Target, a nuclear transport factor 2 family protein: MIKENDVVKWMEEFRNAWVNKDKDRVLSLFSETKNYYERPFKSATTKEEIQSYWNDIDNLTDITLDYEIYAIENDVACIHWVNKYTYQEKRYHLDGVFMIKFDEFKNCIEFRQWWFME

Starting nanobody (VHH): EVQLVESGGGLVQAGDSLRLSCTASGRISSIATYAWFRQAPGKEREFVSVILPAMIRRDYADSVRGRFSISADSAKNTVYLQMNSLKPEDTAVYYCAVANDGDWYYVEREDRYGHWGQGTQVTVSS

The predicted pose of the binder on its target:
Amino acid sequence: MIKENDVVKWMEEFRNAWVNKDKDRVLSLFSETKNYYERPFKSATTKEEIQSYWNDIDNLTDITLDYEIYAIENDVACIHWVNKYTYQEKRYHLDGVFMIKFDEFKNCIEFRQWWFME
Amino acid sequence: EVQLVESGGGLVQAGDSLRLSCTASGRISSIATYAWFRQAPGKEREFVSVILPAMIRRDYADSVRGRFSISADSAKNTVYLQMNSLKPEDTAVYYCAVANDGDWYYVEREDRYGHWGQGTQVTVSS
């Protein structure tokens, strides 16, 4: 059964990979993911498809990610987050929610997100 | 009044590459979403690719993923569709479209886009 510390470990790896623009580290977190929802009606099911959503990470600077875990139920974590970054000298501010389903080995098997840009 | 002008279509052979351009003029939102759609003879117009340049988001129809790539030059209000490894089934009129909002949820729907180009023909012979 997933515990809060398991979710924190996963989220800290994700945050550090994102902040340090480590695309390979981000993709490794999704190595066992069967459904990666880029948006509610679009699920990526291959590693190549997931990778395509992270190709531009090197174009960003001053990346921050703050988060809090709202709930853990039936191996699903609900996480509120705030992401900020600079692209082409403009500052972006995103607010969203992840719902992450884990398997017995603490791998992300389903990844869902909803977010809006300010 | 927003205007979109596509260019770069033509007749090519299977396996060739082609680059389409779409230049927008008029009042374009800094969070505008651009898309390419295509319509083969006798078929409904279908989604090909989308880009939201402000957030560095892009996506593709499954039939073109890995072969096509979309990019933008925001300074020129221009989006590009690089089409590699072209197949006869890619033959279509290609349309550029723009929506002046940053909606990432319904980007594959035609009715989300308020402005459309006239289209550019791409013909891929076997």
């Amino acid at each position: 059964m997933i515990k809060e510390n398991d979710v924190v470990k996963w989220m800290e790896e994700f945050r550090n990979a994102w902040v340090n623009k480590d695309k390979d580290r981000v993709l490794s977190l999704f190595s066992e993911t069967k459904n990666y929802y880029e948006r509610p009606f679009k699920s990526a099911t291959t590693k190549e498809e997931i990778q395509s959503y992270w190709n531009d990470i090197d174009n960003l600077t001053d990346i921050t990610l703050d988060y809090e875990i709202y709930a853990i139920e039936n191996d699903v974590a609900c996480i509120h987050w705030v992401n900020k970054y600079t692209y082409q000298e403009k500052r972006y501010h995103l607010d969203g929610v992840f719902m992450i389903k884990f398997d017995e080995f603490k791998n992300c098997i389903e990844f869902r997100q909803w977010w809006f840009m300010e | 009044e927003v205007q979109l002008v596509e260019s770069g279509g033509g007749l090519v052979q299977a396996g060739d590459s082609l680059r389409l351009s779409c230049t927008a003029s008029g009042r374009i939102s800094s969070i505008a979403t651009y898309a390419w759609f295509r319509q083969a003879p006798g078929k409904e117009r279908e989604f090909v690719s989308v880009i939201l340049p402000a957030m560095i988001r892009r996506d593709y129809a499954d039939s073109v993923r890995g072969r096509f790539s979309i990019s933008a030059d925001s300074a020129k209000n221009t989006v590009y569709l690089q089409m590699n490894s072209l197949k006869p089934e890619d033959t279509a009129v290609y349309y550029c479209a723009v929506a002046n909002d940053g909606d990432w949820y319904y980007v594959e729907r035609e009715d989300r886009y308020g402005h459309w180009g006239q289209g550019t023909q791409v013909t891929v012979s076997s």

Residues are numbered sequentially along each chain, not by an antibody scheme. The target's site combines charged side chains (Glu38, Arg39, Lys42, Glu49, Asp56), a loop carrying Pro40 and Phe41, and a largely hydrophobic strand surface (Tyr85, Tyr87, Tyr92, Leu94, Trp115, Met117). Tyr53 sits in a helix alongside Asp56. The nanobody meets this site mainly through CDR2 and CDR3.

All structures and binding effects here are computed, and none is measured. Each variant mutates the current lead, initially the starting nanobody, and is compared with it.

## Variant 1: positions 56 and 105

Ile56→Leu with Tyr105→Asp is predicted to bind worse. In CDR2, Ile56 rests against the target's Asp56, Leu60 and Tyr87. In CDR3, Tyr105 covers the target's Arg39, Pro40 and Phe116 and hydrogen-bonds to its Trp115 backbone. The variant has no reliable modelled pose. Replacing a packed ring with a charge is plausibly costly, but either mutation could be responsible.

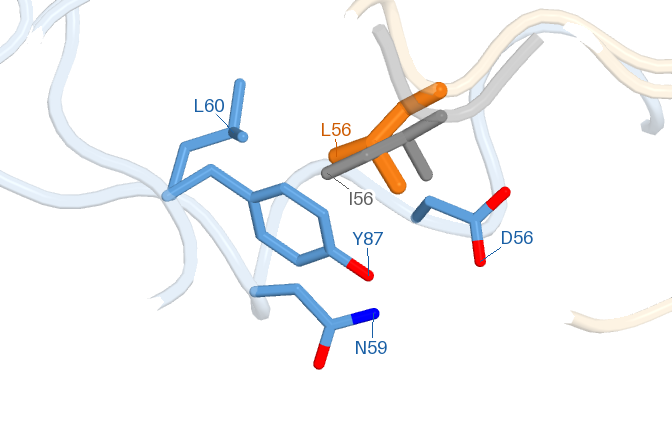
Ile56→Leu near target Asp56, Leu60 and Tyr87, with the old side chain in gray, the new one in orange and target residues in blue. These views use one predicted model apiece and draw its polar contacts as dashes; the text counts only contacts that most of the models share.

## Variant 2: position 59

If Asp59→Asn goes ahead, the current lead is expected to remain by far the better binder. This CDR2 aspartate forms a salt bridge with the target's Arg39 and a hydrogen bond with its Tyr53, lying against both. Asparagine keeps the size but removes the charge, and no dependable pose emerges. The charge itself therefore seems important.

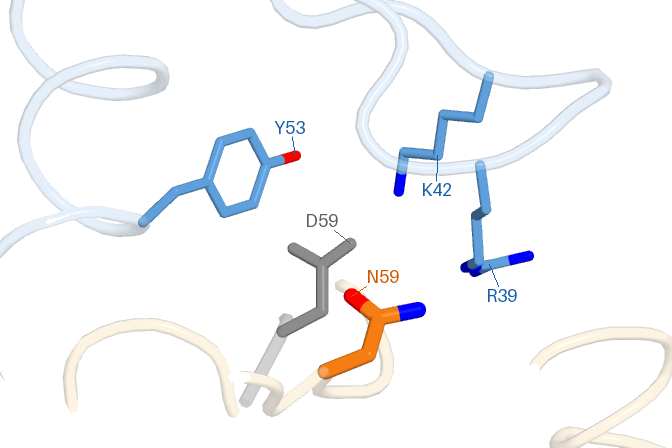
Asp59→Asn with target Arg39, Lys42 and Tyr53.

## Variant 3: positions 105 and 107

For Tyr105→Phe with Val107→Phe, predicted affinity is lower than the current lead's. The first mutation removes the hydroxyl, the only side-chain group able to donate a conventional hydrogen bond to the target's Trp115 backbone. The second adds a bulky ring where Val107 leans on target Arg39. The pose becomes uncertain, so lost bonding and crowding cannot be told apart.

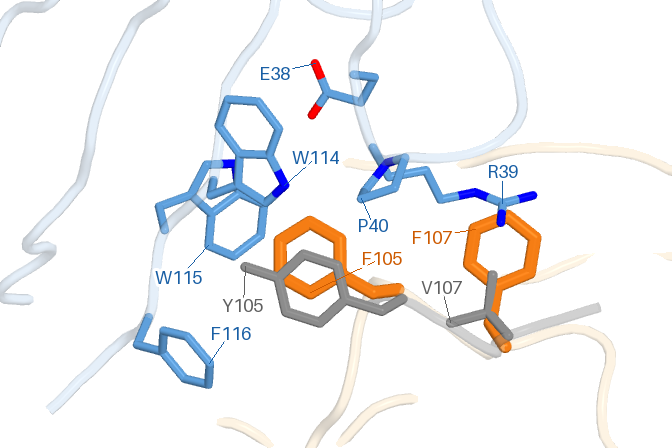
Tyr105→Phe and Val107→Phe with target Arg39, Pro40, Trp115 and Phe116.

## Variant 4: positions 105 and 112

Tyr105→Val with Arg112→Lys gets a favorable call: better predicted binding. Val105 gives up tyrosine's hydrogen bond and its contacts with target Arg39 and Phe116, settling against Pro40 and Phe41 instead. CDR3 position 112 makes no lasting contact as either residue. The binder's Ala54 also gains a backbone hydrogen bond to target Tyr85.

A compact hydrophobic side chain may suit the target's proline and phenylalanine, although the two mutations are not separated. Both are carried forward.

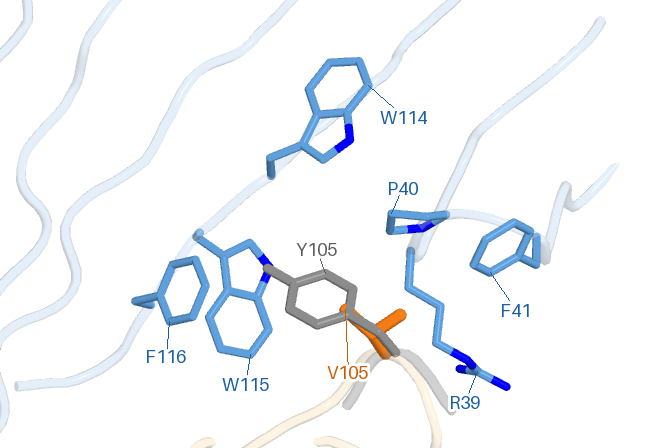
Tyr105→Val with target Arg39, Pro40, Phe41, Trp115 and Phe116.

## Variant 5: position 59

With Asp59→Ser, the current lead is predicted to stay well ahead as a binder. Serine is short and neutral, so it cannot reproduce the salt bridge to target Arg39 and may struggle to reach Tyr53. The model finds no convincing placement, which again points to a need for the carboxylate.

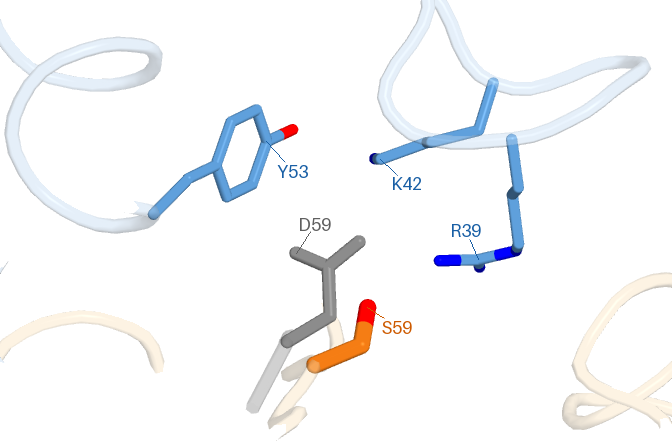
Asp59→Ser with target Arg39, Lys42 and Tyr53.

## Variant 6: positions 30 and 105

Ser30→Val with Val105→Glu has much lower predicted affinity than the current lead. Ser30, in CDR1, only grazes the target's Lys90, whereas Val105 sits on its Pro40 and Phe41. The pose is unresolved. Putting a charge against those nonpolar rings is the likelier problem, though a contribution from Val30 cannot be excluded.

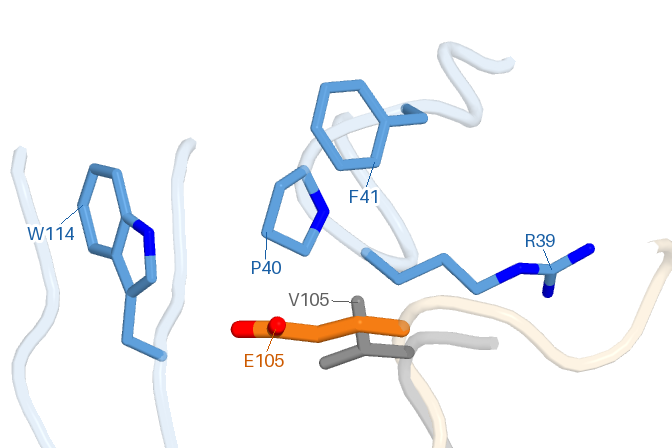
Val105→Glu with target Arg39, Pro40 and Phe41.

## Variant 7: positions 57 and 105

For Arg57→Lys with Val105→Leu, the predicted call is worse. In CDR2, lysine preserves arginine's salt bridge to target Glu38 and its contact with Trp115, and also lies against Glu38. Leu105 keeps the target's Pro40 but loses Phe41, while the binder's Arg58 packs closer to target Asp56. The lost aromatic contact is a possible cause, but this pair alone cannot assign it.

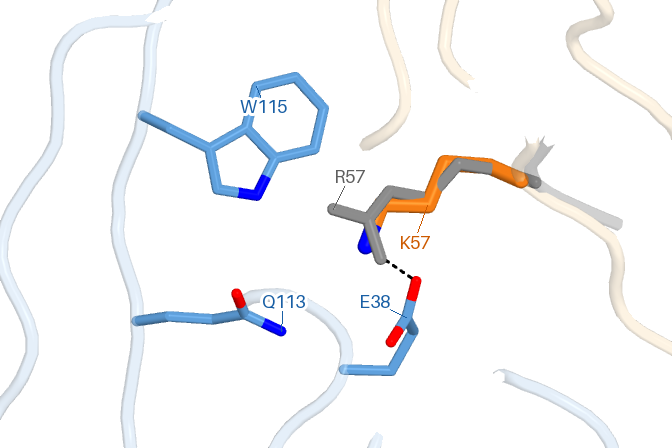
Arg57→Lys with target Glu38, Gln113 and Trp115.

## Variant 8: positions 55 and 105

If Met55→Arg and Val105→Asp go ahead, the current lead is expected to bind far better than the result. Met55, in CDR2, lies on the target's Leu94, Trp115 and Met117, and Val105 on its Pro40 and Phe41. Both mutations bring charge to a hydrophobic patch, where shedding water is likely to be expensive. No trustworthy pose remains, and neither mutation can be blamed alone.

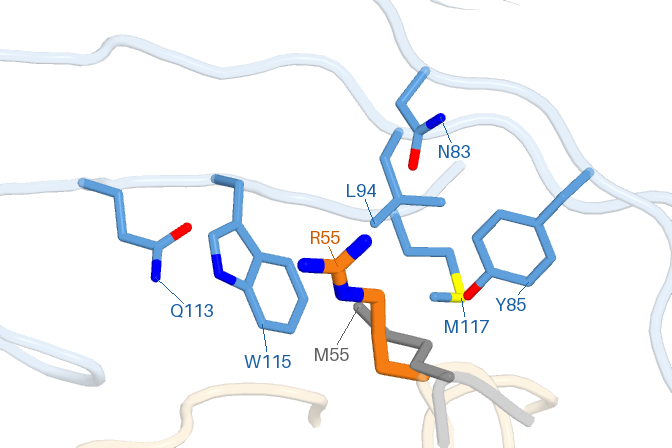
Met55→Arg with target Tyr85, Leu94, Trp115 and Met117.

## Variant 9: position 105

For Val105→Leu alone, predicted affinity falls below the current lead's. Leucine touches target Pro40 and Phe41 just as valine does, so the contacts do not explain the drop. Valine's shorter, β-branched shape may fit the loop better. This mutation could also account for the loss in variant 7, without implicating Lys57.

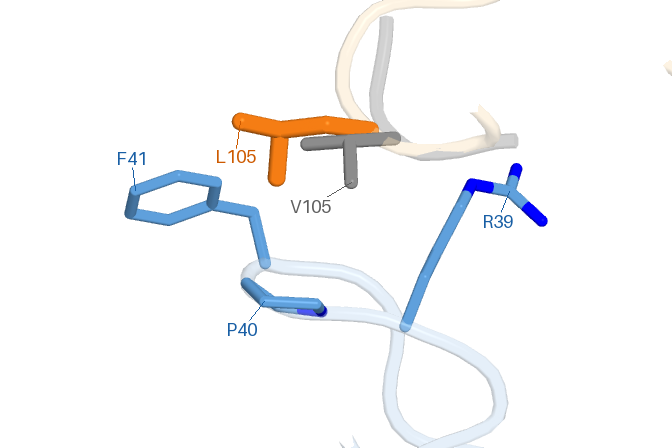
Val105→Leu with target Arg39, Pro40 and Phe41.

## Variant 10: positions 30 and 59

Ser30→Met with Asp59→Tyr is called far worse for predicted binding. Ser30 is peripheral, just brushing target Lys90. Tyr59 puts a large neutral ring where aspartate pairs with target Arg39 and hydrogen-bonds to Tyr53, and the complex cannot be placed reliably. Met30 is not tested alone, but the earlier single mutations suggest that losing Asp59 is enough.

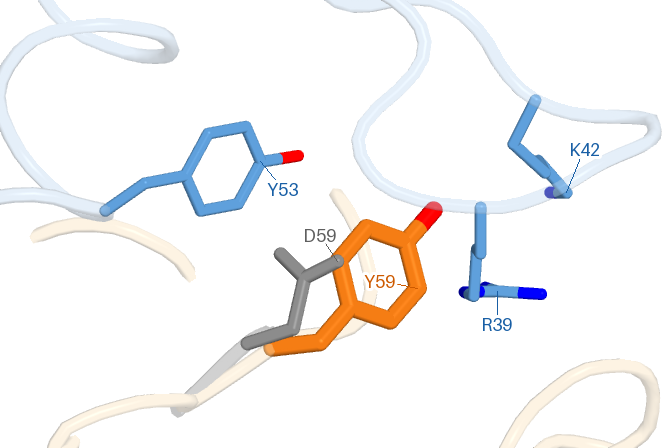
Asp59→Tyr with target Arg39, Lys42 and Tyr53.

## Variant 11: position 55

With Met55→Gly, the current lead is predicted to be outperformed by a wide margin. Methionine's packing against target Leu94, Trp115 and Met117 disappears, and glycine only skims Tyr85 and Met117. Elsewhere, the binder's Leu52 comes to rest on target Trp115, and its Asp59 packs against target Arg39.

Removing the side chain may let CDR2 sit closer or adopt a more comfortable backbone shape. A residue with many contacts is evidently not always the best choice in these models. Gly55 is carried forward.

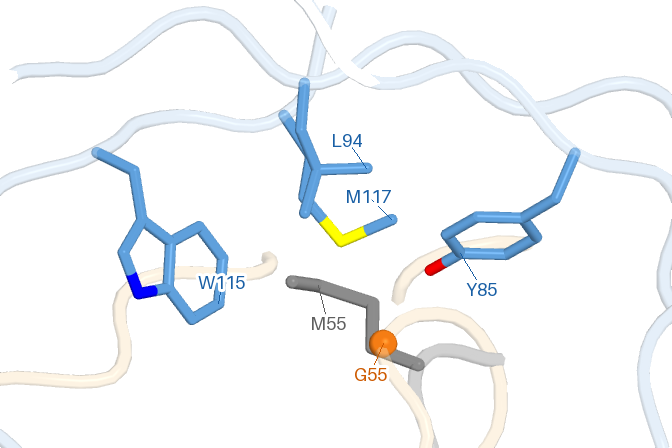
Met55→Gly with target Tyr85, Leu94, Trp115 and Met117.

## Variant 12: positions 56 and 104

Ile56→Met with Trp104→Lys has far lower predicted affinity than the current lead. Ile56 contacts the target's Asp56 and Leu60. Trp104, in CDR3, hydrogen-bonds to target Glu38 and lies across Glu38, Arg39 and Trp115. Lysine could pair with the glutamate, but it lacks the broad ring and brings positive charge near Arg39. That is a plausible cause, though there is no firm pose and Met56 may contribute.

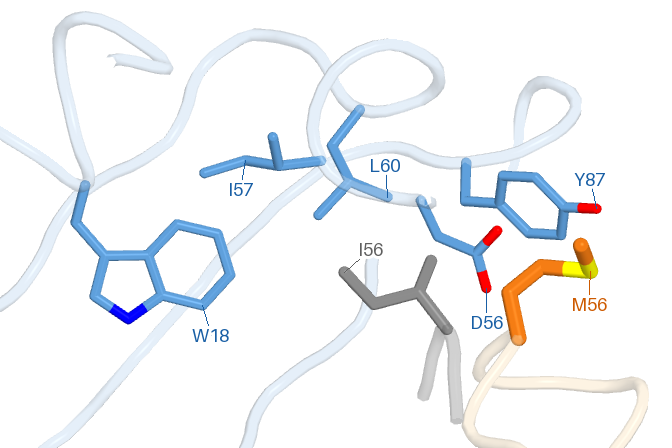
Ile56→Met with target Asp56, Leu60 and Tyr87.

## Variant 13: positions 99 and 102

For Ala99→Ser with Gly102→Ser, the predicted call is better. Both sit in CDR3. Position 99 has no persistent target contact before or after, and position 102 trades a faint touch on target Trp115 for one on Met117. The binder's Gly55 gains a backbone hydrogen bond to target Tyr85. Meanwhile, binder Ile31 leaves target Tyr92 and Met117, and binder Leu52 leaves target Trp115.

Direct contacts explain little here. The serines may act through loop shape, and neither can be credited alone. Both are carried forward.

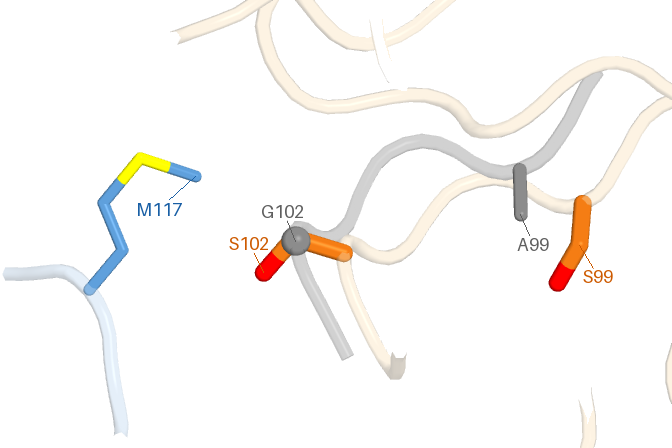
Gly102→Ser and Ala99→Ser with target Met117.

## Variant 14: positions 55 and 57

If Gly55→Ala and Arg57→Lys go ahead, the current lead is expected to be roughly matched as a binder. Ala55 exchanges the hydrogen bond to target Tyr85 for packing on Trp115 and Met117. Lys57 retains the Glu38 salt bridge and Trp115 contact, and binder Ile31 and Leu52 regain their hydrophobic contacts. Framework Asp62 loses both its salt bridge to target Lys42 and its unfavorable proximity to Glu49.

Both mutations appear tolerated, although opposing effects could cancel. The current lead stays.

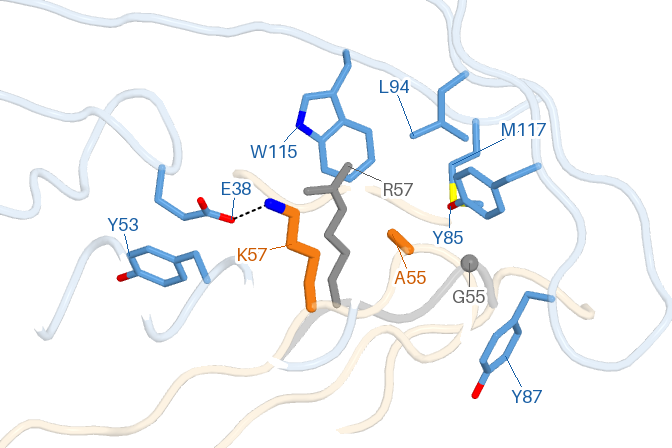
Arg57→Lys and Gly55→Ala with target Glu38, Tyr85, Trp115 and Met117.

## Variant 15: position 56

For Ile56→Leu alone, predicted affinity is lower than the current lead's. Leucine keeps the target's Asp56 and Tyr87 and adds Leu60. Binder Ile31 and Leu52 also gain packing, while the hydrogen bond to target Tyr85 moves from binder Gly55 to Ala54. The extra contacts do not account for a loss. Isoleucine's β-branch may hold CDR2 in a more suitable shape.

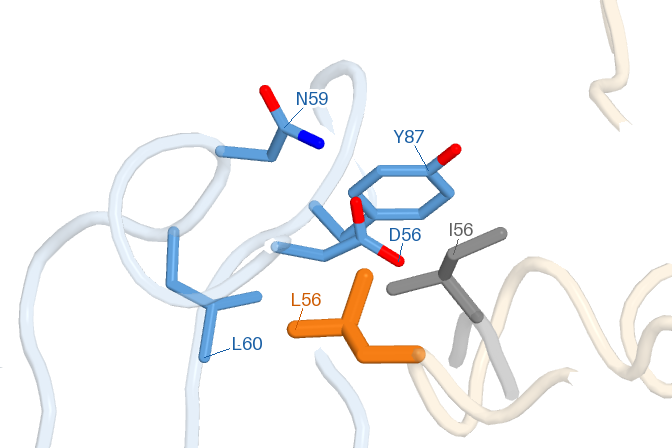
Ile56→Leu with target Asp56, Leu60 and Tyr87.

## Variant 16: position 58

Arg58→Asp is called worse for predicted binding. This CDR2 arginine forms a salt bridge with the target's Asp56, and the mutation leaves two negative charges close together. The binder's Gly55 also loses its hydrogen bond to target Tyr85. Repulsion probably contributes, and renewed packing by binder Ile31 and Leu52 does not compensate.

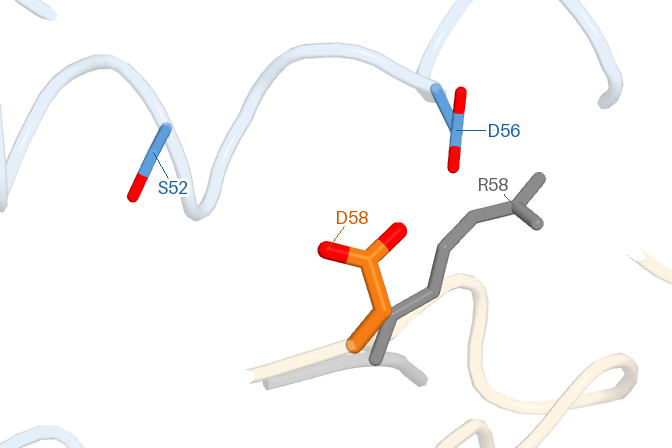
Arg58→Asp with target Ser52 and Asp56.

## Variant 17: positions 58 and 59

With Arg58→Thr and Asp59→Ser, the current lead is predicted to remain much the stronger binder. Thr58 loses the salt bridge to target Asp56 and only glances off Tyr53. Ser59 hydrogen-bonds to target Arg39, but gives up the salt bridge and aspartate's hold on Tyr53. Binder Ile31 and Leu52 gain packing, and Gly55 loses its hydrogen bond. Together with variant 5, this suggests that a neutral hydrogen bond to Arg39 is a poor substitute for an ion pair.

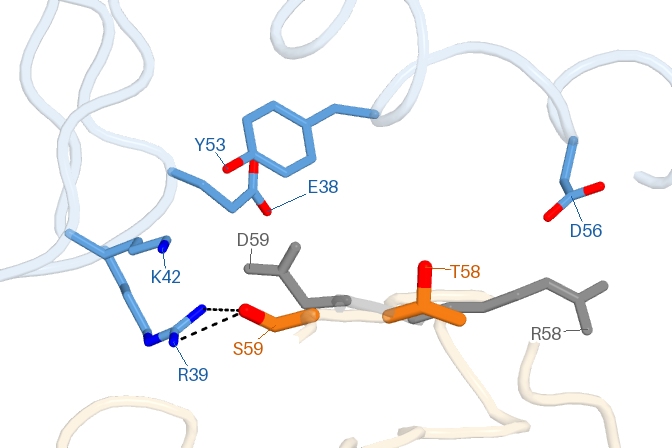
Asp59→Ser and Arg58→Thr with target Arg39, Tyr53 and Asp56.

## Final design and target preferences

The best design overall is variant 13: EVQLVESGGGLVQAGDSLRLSCTASGRISSIATYAWFRQAPGKEREFVSVILPAGIRRDYADSVRGRFSISADSAKNTVYLQMNSLKPEDTAVYYCAVSNDSDWVYVEREDKYGHWGQGTQVTVSS

It carries Met55→Gly, Ala99→Ser, Gly102→Ser, Tyr105→Val and Arg112→Lys. Its interface is confidently modelled, and it is predicted to bind far better than the starting nanobody.

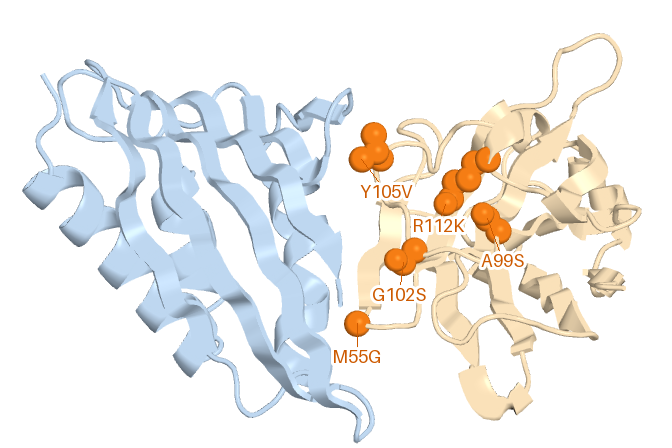
The whole final complex, with the target in pale blue, the binder in pale orange and side chains that differ from the start as orange spheres.

The predictions favor a CDR2 that complements the target's charges. The strongest case is for binder Asp59 against target Arg39 and Tyr53, since every replacement tried comes with a large predicted loss. Binder Arg58 suits target Asp56. Binder position 57 pairs a positive charge with target Glu38, and lysine appears able to stand in for arginine. Binder Glu108, Asp62 and Arg65 add salt bridges to target Arg39, Lys42 and Glu49 respectively, but these positions are untested.

On the nonpolar surfaces, the predictions favor fit over bulk. Binder position 55 does well as glycine, whose backbone bonds to target Tyr85, and alanine may also serve. Isoleucine is preferred to leucine at binder position 56, beside target Tyr87, and valine to leucine at 105, on target Pro40 and Phe41. Binder Trp104 and Val107 are worth retaining against target Arg39, although each is changed only alongside another mutation.

The predictions argue against neutralizing Asp59, placing an acid at 58 or restoring a long side chain at 55. With less certainty, because the evidence comes from paired mutations, they also disfavor charged side chains at binder positions 55, 104 and 105.